# Nanobody design against a YD repeat-containing protein

The target was a YD repeat-containing protein from Pseudomonadota.

Target sequence: MRAMETKASQSLRYFTTYTGVALPFRLVNPIEEAELANRNTFIRASFDESGALIAFDKIVYGEIELSHRYAYDENGTLVGAEIVMPEEEPVVLRFDGAAAVSET

Starting nanobody, numbered sequentially along the chain: EVQLLESGGGLVQPGGSLRLSCAASGFTFSNVVMSWVRQAPGKGPEWVSAISPDGDSTDYADSVKGRFTISRDNSKNTLYLQMNSLRAEDTAVYYCAKGFAGNIELLKYRGQGTLVTVSS

Computed backbone of the complex, before any changes:
């Protein structure tokens, strides 16, 4: 039996927003989970053990309005990203060095 | 439906200045990186500048650094480009676009653009 629920919930961190003009974005202004009840909008994120951002959701009024997911190679270099917004086709990107290459 | 409407272009002498605006609608403006793209006559499109969703991070093509300033007002769903010290090679149709710095193929732009002509 594979019980994965304890691993998935333990690395979540929260922020008020994000910034950046290229991927991966950087999350800004960390907040405590207890502060979420007072906010309509916040960022829910997970990081790997090295501290690299692997995923975030922008939550607005309880709904996911934007999701990013990042993949890195063993050297910590970004090699992939997936961007999802409601009612839109997912955007999947590959990276070769610093430049993103579009993929469907 | 995403709509982007550029304005503020015109004829200007070398060394002059212009400020471009882009009114955005049909998407959550504050979620996305916004860029300016330009296309000179007979050339392919060129990424010019980008600004982060919150406005705190910016980037510029080397050809415009120090002369152009990108900004946004999320309360008005509006993107701006302040262009100073204009040169003949800045002559182009300017488009605002959704998307990230440096990757022209991922940028989405749908407006008619605004023409900037720098000529003596």
């Amino acid at each position: 039996m594979r019980a994965m629920e304890t691993k998935a919930s333990q690395s979540l961190r929260y922020f008020t927003t994000y910034t950046g003009v290229a991927l991966p974005f950087r999350l800004v202004n960390p907040i405590e989970e207890a502060e979420l009840a007072n906010r309509n909008t916040f960022i829910r994120a997970s990081f790997d053990e090295s501290g690299a951002l692997i995923a975030f959701d922008k939550i607005v009024y309880g709904e996911i309005e934007l999701s990013h997911r990042y993949a890195y190679d063993e050297n910590g270099t970004l090699v992939g990203a997936e961007i999802v917004m409601p009612e839109e086709e997912p955007v999947v990107l590959r990276f070769d060095g610093a430049a993103a290459v579009s993929e469907t | 439906e995403v709509q982007l409407l550029e304005s503020g272009g015109g004829l200007v002498q070398p060394g002059g200045s212009l400020r471009l605006s882009c009114a955005a609608s049909g998407f959550t403006f504050s979620n996305v990186v916004m860029s300016w793209v330009r296309q000179a006559p007979g050339k392919g499109p060129e990424w010019v500048s980008a600004i982060s969703p919150d406005g705190d991070s910016t980037d510029y093509a080397d050809s415009v650094k120090g002369r152009f300033t990108i900004s946004r007002d999320n309360s008005k769903n509006t993107l701006y480009l302040q262009m100073n010290s204009l040169r003949a090679e800045d002559t182009a149709v300017y488009y605002c676009a959704k998307g990230f710095a440096g990757n022209i193929e991922l940028l989405k732009y749908r407006g008619q653009g605004t023409l900037v002509t720098v000529s003596s």

All structures and outcomes here come from computed predictions, not from measurements of binding.

## CDR1 and CDR2

Round 1 combined p.Ser30Arg, p.Val33Pro and p.Asp54Glu. Binder Ser30 had grazed target Tyr18, Val33 had rested on target Val21 and Phe25, and Asp54 had hydrogen-bonded to target Thr19. The set was predicted to be tolerated, without a gain, so the starting design remained the baseline. Arg30 formed a salt bridge with target Glu65 but sat near the positive target Lys58, effects that may have cancelled. Pro33 kept only the Phe25 contact, and binder Asp56 took over the bond to Thr19.

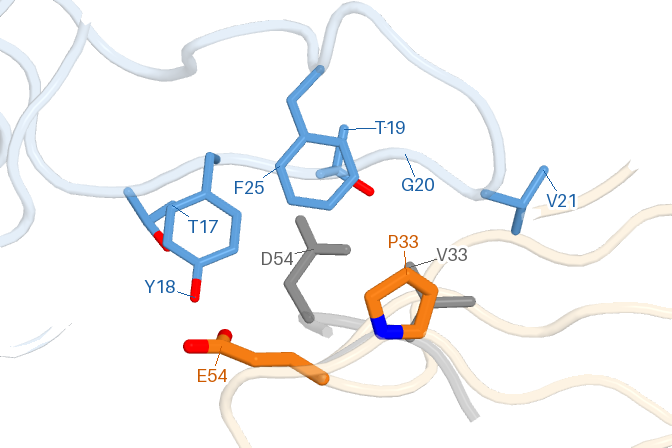
The swaps p.Val33Pro and p.Asp54Glu near target Thr19, Val21 and Phe25, with old side chains gray, new ones orange and target residues blue. Throughout, dashed lines are the polar contacts of just the one model drawn; the text goes by what most predictions agree on, which may be fewer bonds.

Round 2 tried p.Asn31Ile, p.Val32Arg, p.Val33Phe and p.Pro53Leu. Binder Asn31 had hydrogen-bonded to target Lys58, Val32 had lacked a steady partner, Val33 had touched target Val21 and Phe25, and Pro53 had met target Tyr18. The result was a large predicted loss. No reliable pose emerged, so crowding by the larger side chains is only a guess.

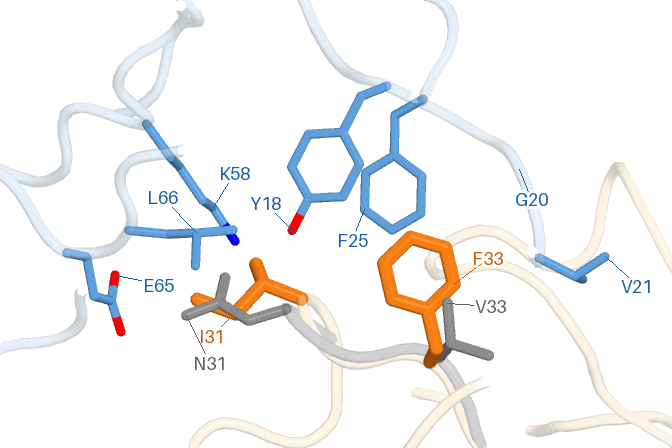
Binder p.Asn31Ile and p.Val33Phe overlaid on the baseline pose, near target Val21, Phe25 and Lys58.

In round 3, p.Ser52His replaced a serine that hydrogen-bonded to target Thr19 and lay against Thr19 and Gly20. It was predicted to destabilize the complex severely, and the binder could not be placed with confidence. A serine nestled beside a glycine probably sits too near the target backbone to be exchanged for a ring.

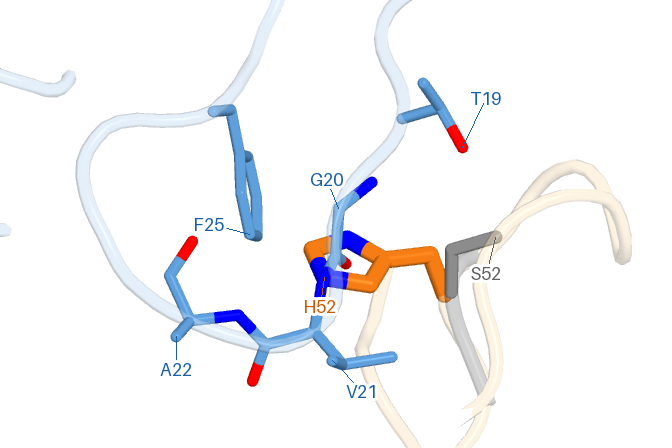
Binder p.Ser52His overlaid on the baseline pose, beside target Thr19 and Gly20.

## CDR3 and the target's C-terminal region

Round 4 made one swap, p.Lys108Tyr, where the lysine had no steady target contact. This gave a predicted gain and became the baseline. Tyr108 lay against target Val91, plausibly because a ring covers a nonpolar strand residue better than a flexible, charged chain does. Binder Val32, Phe100 and Leu106 gained contacts with target Met85, Leu93 and Phe95, respectively, while binder Ser52 and Ser57 loosened their hold on target Thr19.

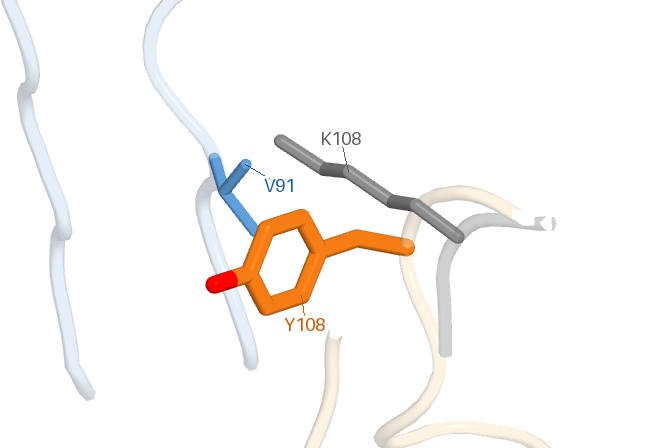
Binder p.Lys108Tyr beside target Val91, with the old binder overlaid on the new pose.

Round 5 brought p.Glu105His, p.Leu106Ile and p.Tyr108Ile. Binder Glu105 had touched target Ala100 and Val101 and hydrogen-bonded to target Ser102. Leu106 had covered target Phe95 and Ala100, and Tyr108 target Val91. The trio was predicted to be damaging. Without a dependable pose, the contacts offered no explanation.

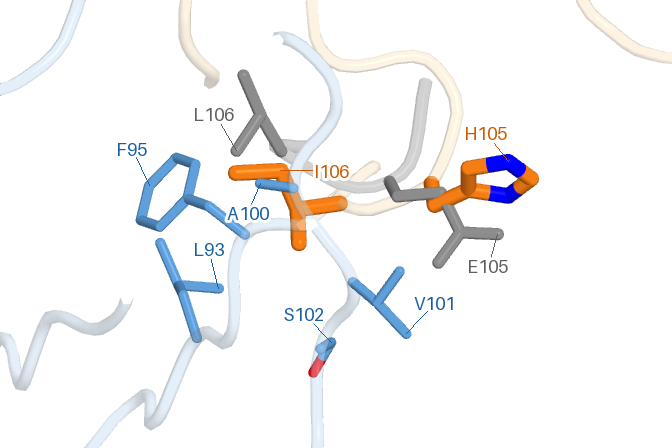
Binder p.Glu105His and p.Leu106Ile near target Phe95, Ala100 and Ser102.

Round 6 combined p.Ser57Pro, p.Phe100Val, p.Asn103Asp and p.Tyr108Arg. Binder Phe100 had reached target Val21, Leu23, Phe25, Ile83 and Leu93. Ser57 had brushed target Thr19 and Val21, Asn103 had bonded to the backbone of target Ala100, and Tyr108 had covered target Val91. A predicted loss followed. Val100 reached only target Ile83 and Val91, Asp103 had no steady partner, and Arg108 turned to target Ser102. Reduced hydrophobic coverage likely outweighed the new packing of Pro57 against target Thr19 and Gly20.

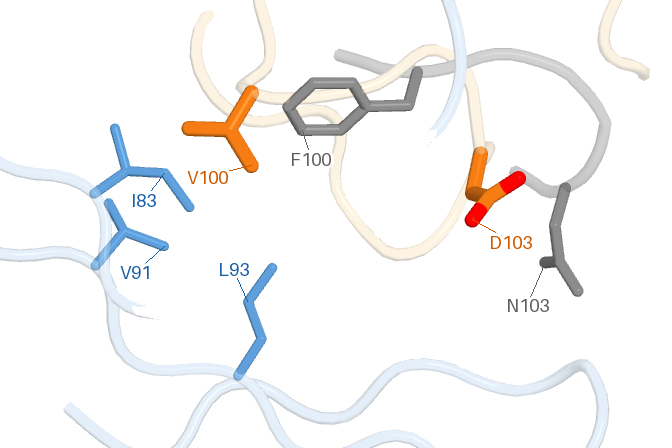
Binder p.Phe100Val and p.Asn103Asp near target Ile83, Val91 and Leu93, with the old binder overlaid on the new pose.

## The surface around target Tyr18, Val21 and Phe25

Round 7 introduced p.Phe27His, p.Val33Tyr, p.Pro53Phe and p.Asp54Asn. Binder Phe27 had skimmed target Glu88, Val33 and Pro53 had together covered target Tyr18, Val21 and Phe25, and Asp54 had bonded to target Thr19. The predicted loss was large, with no trustworthy pose. Two new aromatic rings may have overfilled a patch that suited compact residues.

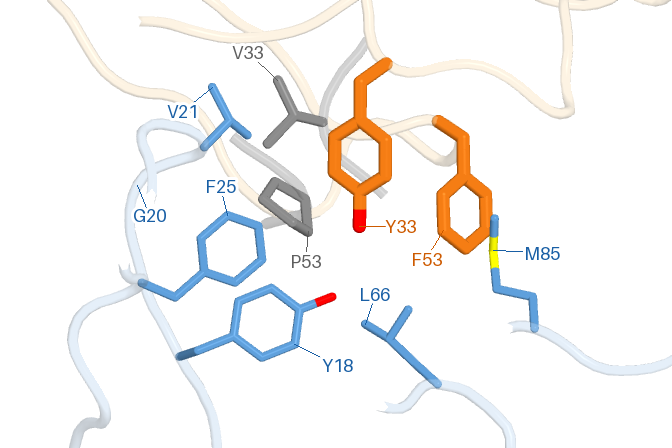
Binder p.Val33Tyr and p.Pro53Phe near target Tyr18, Val21 and Phe25.

Round 8 tested p.Asn31Trp, p.Ser52Glu, p.Phe100Val and p.Glu105Ile. In this baseline, binder Asn31 hydrogen-bonded to target Tyr18, Lys58 and Glu65, Ser52 lay on target Gly20, Phe100 filled the hydrophobic patch, and Glu105 bonded to target Ser102. The set was predicted to be highly damaging and yielded no reliable pose. Enlarging position 52 echoed round 3, though any of the swaps could have contributed.

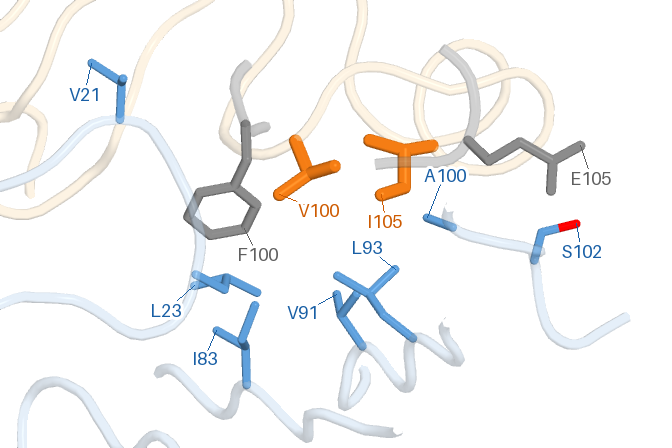
Binder p.Phe100Val and p.Glu105Ile overlaid on the baseline pose, near target Leu23, Leu93 and Ser102.

The swaps in round 9 were p.Ser30Met, p.Val33Pro, p.Ala50Val and p.Asn103Lys. Binder Ser30 had grazed target Tyr18, Val33 had met target Val21 and Phe25, Ala50 had shared Val21, and Asn103 had bonded to the backbone of target Ala100. Together they were predicted to destabilize the complex. Met30 made only glancing contacts and Val50 kept Val21, but Pro33 lost it and Lys103 lost the backbone bond. Similar losses had been tolerated in round 1, so they do not fully explain this result.

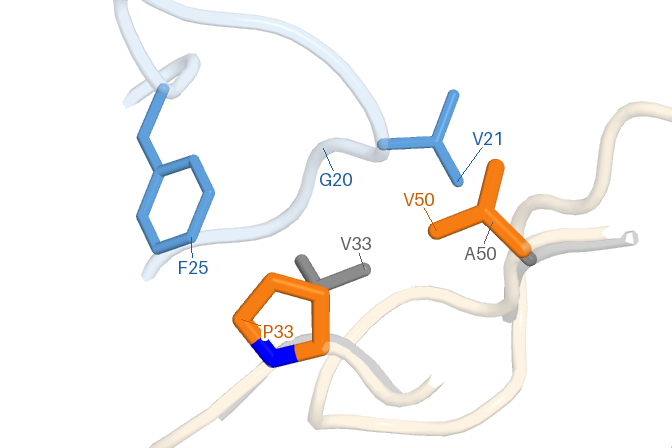
Binder p.Val33Pro and p.Ala50Val beside target Gly20, Val21 and Phe25.

Round 10 applied p.Val32Lys, p.Val33Ile, p.Ser52Leu and p.Leu106Ala. Binder Val32 had touched target Met85, Val33 target Val21 and Phe25, Ser52 target Gly20, and Leu106 target Phe95 and Ala100. A large predicted loss resulted, and the pose was uncertain. Added bulk at 33 and 52 was a plausible cause, but neither was isolated here.

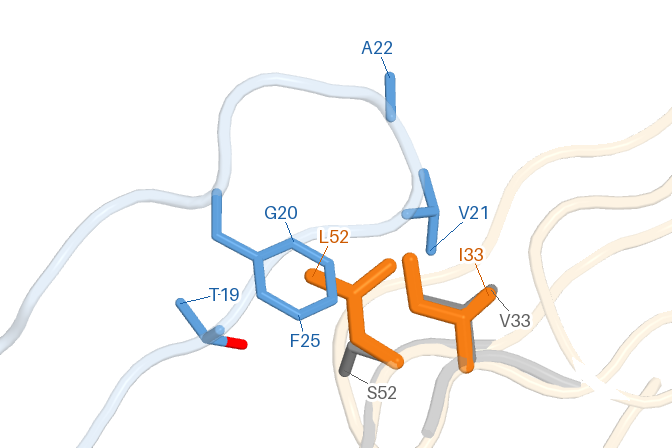
Binder p.Val33Ile and p.Ser52Leu overlaid on the baseline pose, near target Gly20, Val21 and Phe25.

Round 11 made p.Val33Ile alone, at the valine resting on target Val21 and Phe25. It was predicted to destabilize the complex greatly, leaving no convincing pose. Isoleucine adds just one carbon, which suggests that the site had almost no spare room. A conservative swap can be costly where packing is already tight.

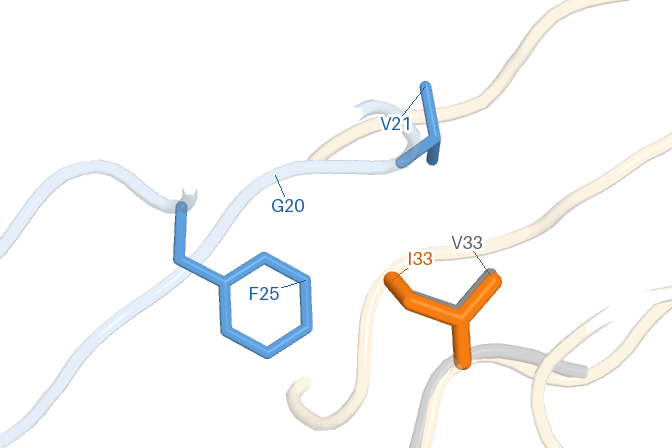
Binder p.Val33Ile overlaid on the baseline pose, beside target Val21 and Phe25.

Round 12 joined p.Asn31Phe, p.Phe100Met and p.Ala101Ile. Binder Asn31 had bonded to target Tyr18, Lys58 and Glu65, Phe100 had occupied the hydrophobic patch, and Ala101 had touched target Val21 and shared a backbone hydrogen bond with it. The combination was predicted to be very damaging, with no dependable placement. A branched residue at 101 might have obstructed that backbone pairing, although the cause was unresolved.

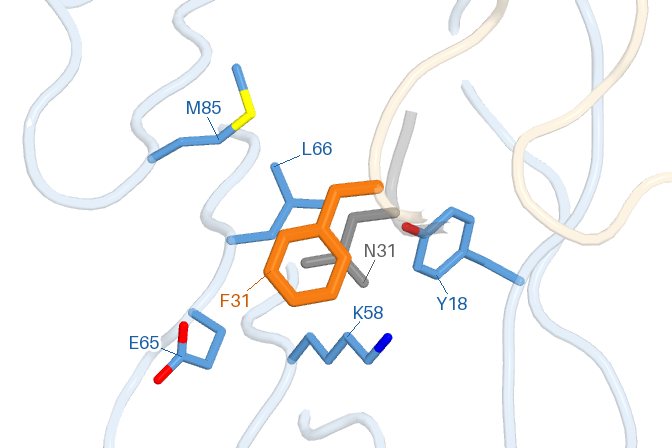
Binder p.Asn31Phe near target Tyr18, Lys58 and Glu65.

Round 13 used p.Asn31Ile, p.Ser52Ile, p.Asp54Thr and p.Phe100Met. Binder Asn31 and Phe100 had the contacts just described, while Ser52 lay on target Gly20 and Asp54 bonded to target Thr19. Again the predicted loss was large and the pose unreliable. This fitted a need for a small residue at 52 without clearing the other swaps.

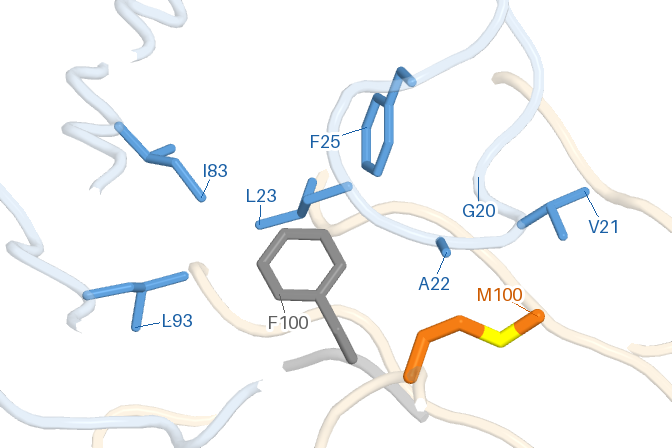
Binder p.Phe100Met among target Val21, Leu23, Phe25, Ile83 and Leu93.

## The rim and the hydrophobic center

Round 14 comprised p.Phe27Lys, p.Ser57Ala and p.Asp59Arg. The old residues had made only light contacts: binder Phe27 with target Glu88, Ser57 with target Thr19 and Val21, and Asp59 with Val21. The set was predicted to stabilize the complex strongly, and all three swaps entered the baseline.

Arg59 now leaned on target Val21, probably through the nonpolar stretch of its long side chain. Ala57 stayed peripheral and Lys27 had no steady partner, but neighboring binder Thr28 gained packing on target Met85 and Glu88 and a hydrogen bond to Glu88. Binder Asn31 lost its backbone bond to target Tyr18. CDR1 may have resettled, though no single swap can take the credit.

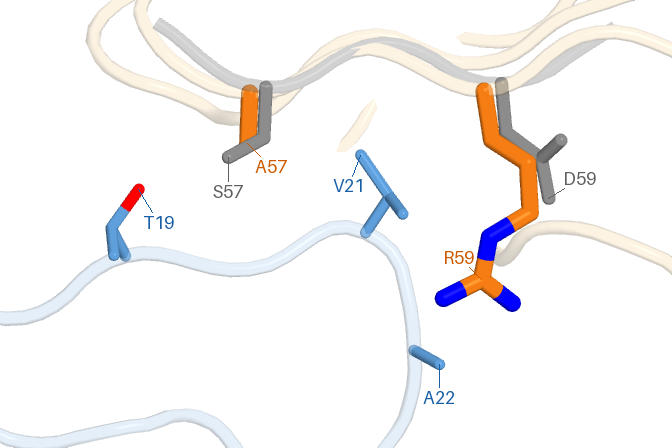
Binder p.Ser57Ala and p.Asp59Arg beside target Thr19, Val21 and Ala22.

Round 15 tried p.Val33Trp, p.Ala50Phe, p.Phe100Val and p.Leu107Gln. Binder Val33, Ala50 and Phe100 had all converged on target Val21, while Leu107 had no steady contact. The outcome was a large predicted loss with no credible pose. Given round 11, tryptophan at 33 was probably too large whatever accompanied it.

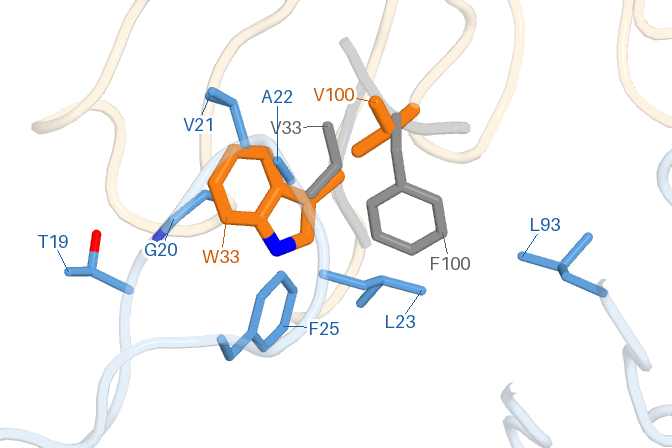
Binder p.Phe100Val and p.Val33Trp overlaid on the baseline pose, near target Val21, Leu23 and Phe25.

Round 16 combined p.Val33Gly, p.Leu106Trp and p.Tyr108Asn. Binder Val33 had covered target Val21 and Phe25, Leu106 target Leu93, Phe95 and Ala100, and Tyr108 target Val91. These swaps were predicted to be severely damaging. None of the new residues held a steady contact, so the likely cause was lost nonpolar packing at several sites at once.

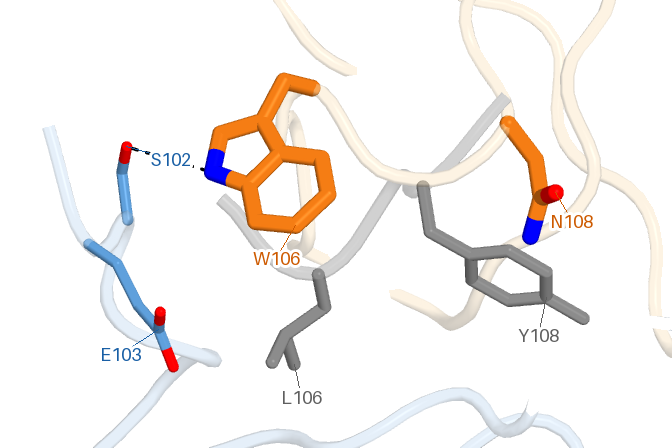
Binder p.Leu106Trp and p.Tyr108Asn near target Ser102 and Glu103, with the old binder overlaid on the new pose.

## Contacts along the target's strands

Round 17 brought p.Asn31Phe, p.Asp54Glu, p.Leu106Thr and p.Leu107Asn. Binder Asn31 had hydrogen-bonded to target Tyr18 and Lys58, and Asp54 to target Thr19. Leu106 had lain on target Leu93, Phe95 and Ala100, and Leu107 had lacked a partner. The set was predicted to be advantageous and became the baseline.

Phe31 spread across target Lys58, Glu65, Leu66 and Met85. Charged side chains have nonpolar stems, and covering these along with leucine and methionine may have repaid the lost hydrogen bonds. Glu54 and Thr106 made only faint contacts and Asn107 no steady one. Binder Asp56 picked up target Thr19, while Phe100 lost target Phe25. Phe31 had also appeared in round 12, a reminder that a group's outcome says little about each member.

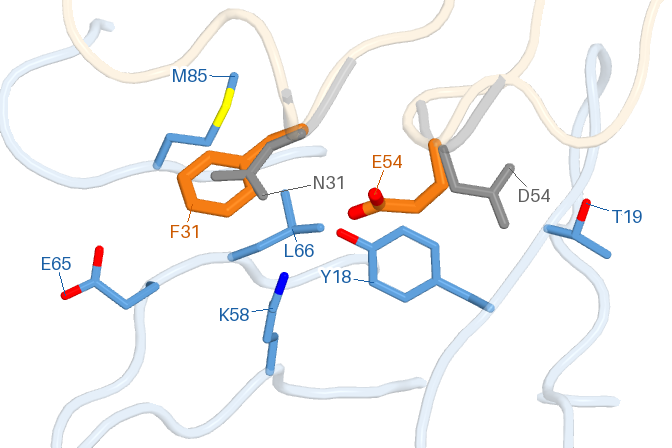
Binder p.Asn31Phe and p.Asp54Glu near target Thr19, Lys58, Glu65, Leu66 and Met85.

In round 18, p.Pro53Tyr replaced the proline lying against target Tyr18 and Phe25. The predicted loss was large, and no reliable pose remained. Proline probably supplied both a compact surface and a constrained CDR2 turn, consistent with the results for leucine and phenylalanine in rounds 2 and 7.

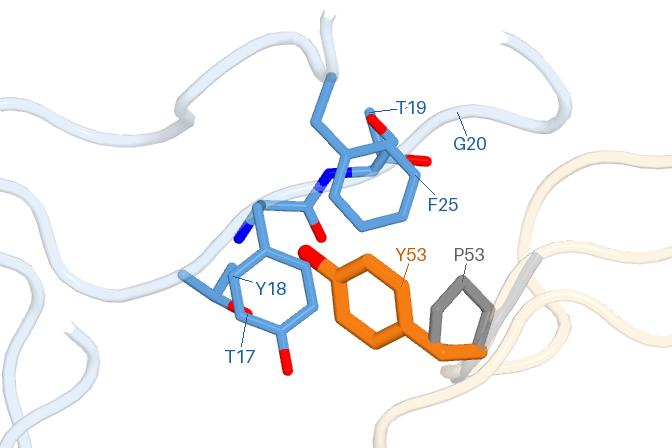
Binder p.Pro53Tyr overlaid on the baseline pose, beside target Tyr18 and Phe25.

Round 19 made p.Tyr108Lys, returning the residue on target Val91 to its starting identity. It was predicted to destabilize the complex. Lys108 hydrogen-bonded to target Ser102 but left Val91, and binder Asn103 gained contact with target Ala100. As in round 4, ring packing seemed worth more than what lysine offered.

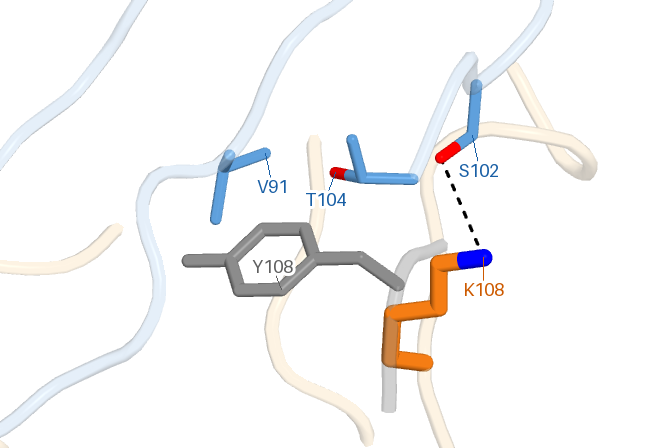
Binder p.Tyr108Lys near target Val91, Ser102 and Thr104.

## What this target wants from a binder

The best design came from round 17 and represented a large predicted gain over the start. It carried p.Phe27Lys, p.Asn31Phe, p.Asp54Glu, p.Ser57Ala, p.Asp59Arg, p.Leu106Thr, p.Leu107Asn and p.Lys108Tyr.

Final sequence: EVQLLESGGGLVQPGGSLRLSCAASGKTFSFVVMSWVRQAPGKGPEWVSAISPEGDATRYADSVKGRFTISRDNSKNTLYLQMNSLRAEDTAVYYCAKGFAGNIETNYYRGQGTLVTVSS

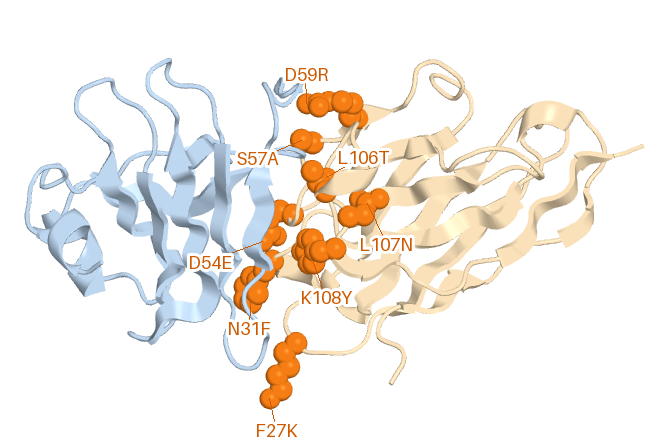
The whole final complex, with the target pale blue, the binder pale orange and side chains that differ from the start as orange spheres.

The predictions favored a compact center, with binder Val33, Ala50, Ser52 and Pro53 fitted against target Tyr18, Gly20, Val21 and Phe25, and binder Ala101 pairing its backbone with target Val21. Around it they favored aromatic coverage: Phe100 on the patch containing target Leu23, Ile83 and Leu93, Tyr108 on target Val91, and Phe31 near target Leu66 and Met85. Of those rings, only Tyr108 was tested alone. Binder Val32 and Arg59 added packing on target Met85 and Val21, while Thr28 and Asp56 supplied hydrogen bonds to target Glu88 and Thr19.

The predictions argued most clearly against extra bulk at binder positions 33, 52 and 53, and against giving up the tyrosine at 108. Every set that replaced Phe100 also fared worse. They favored keeping the tight center intact and adding nonpolar contact at its edges.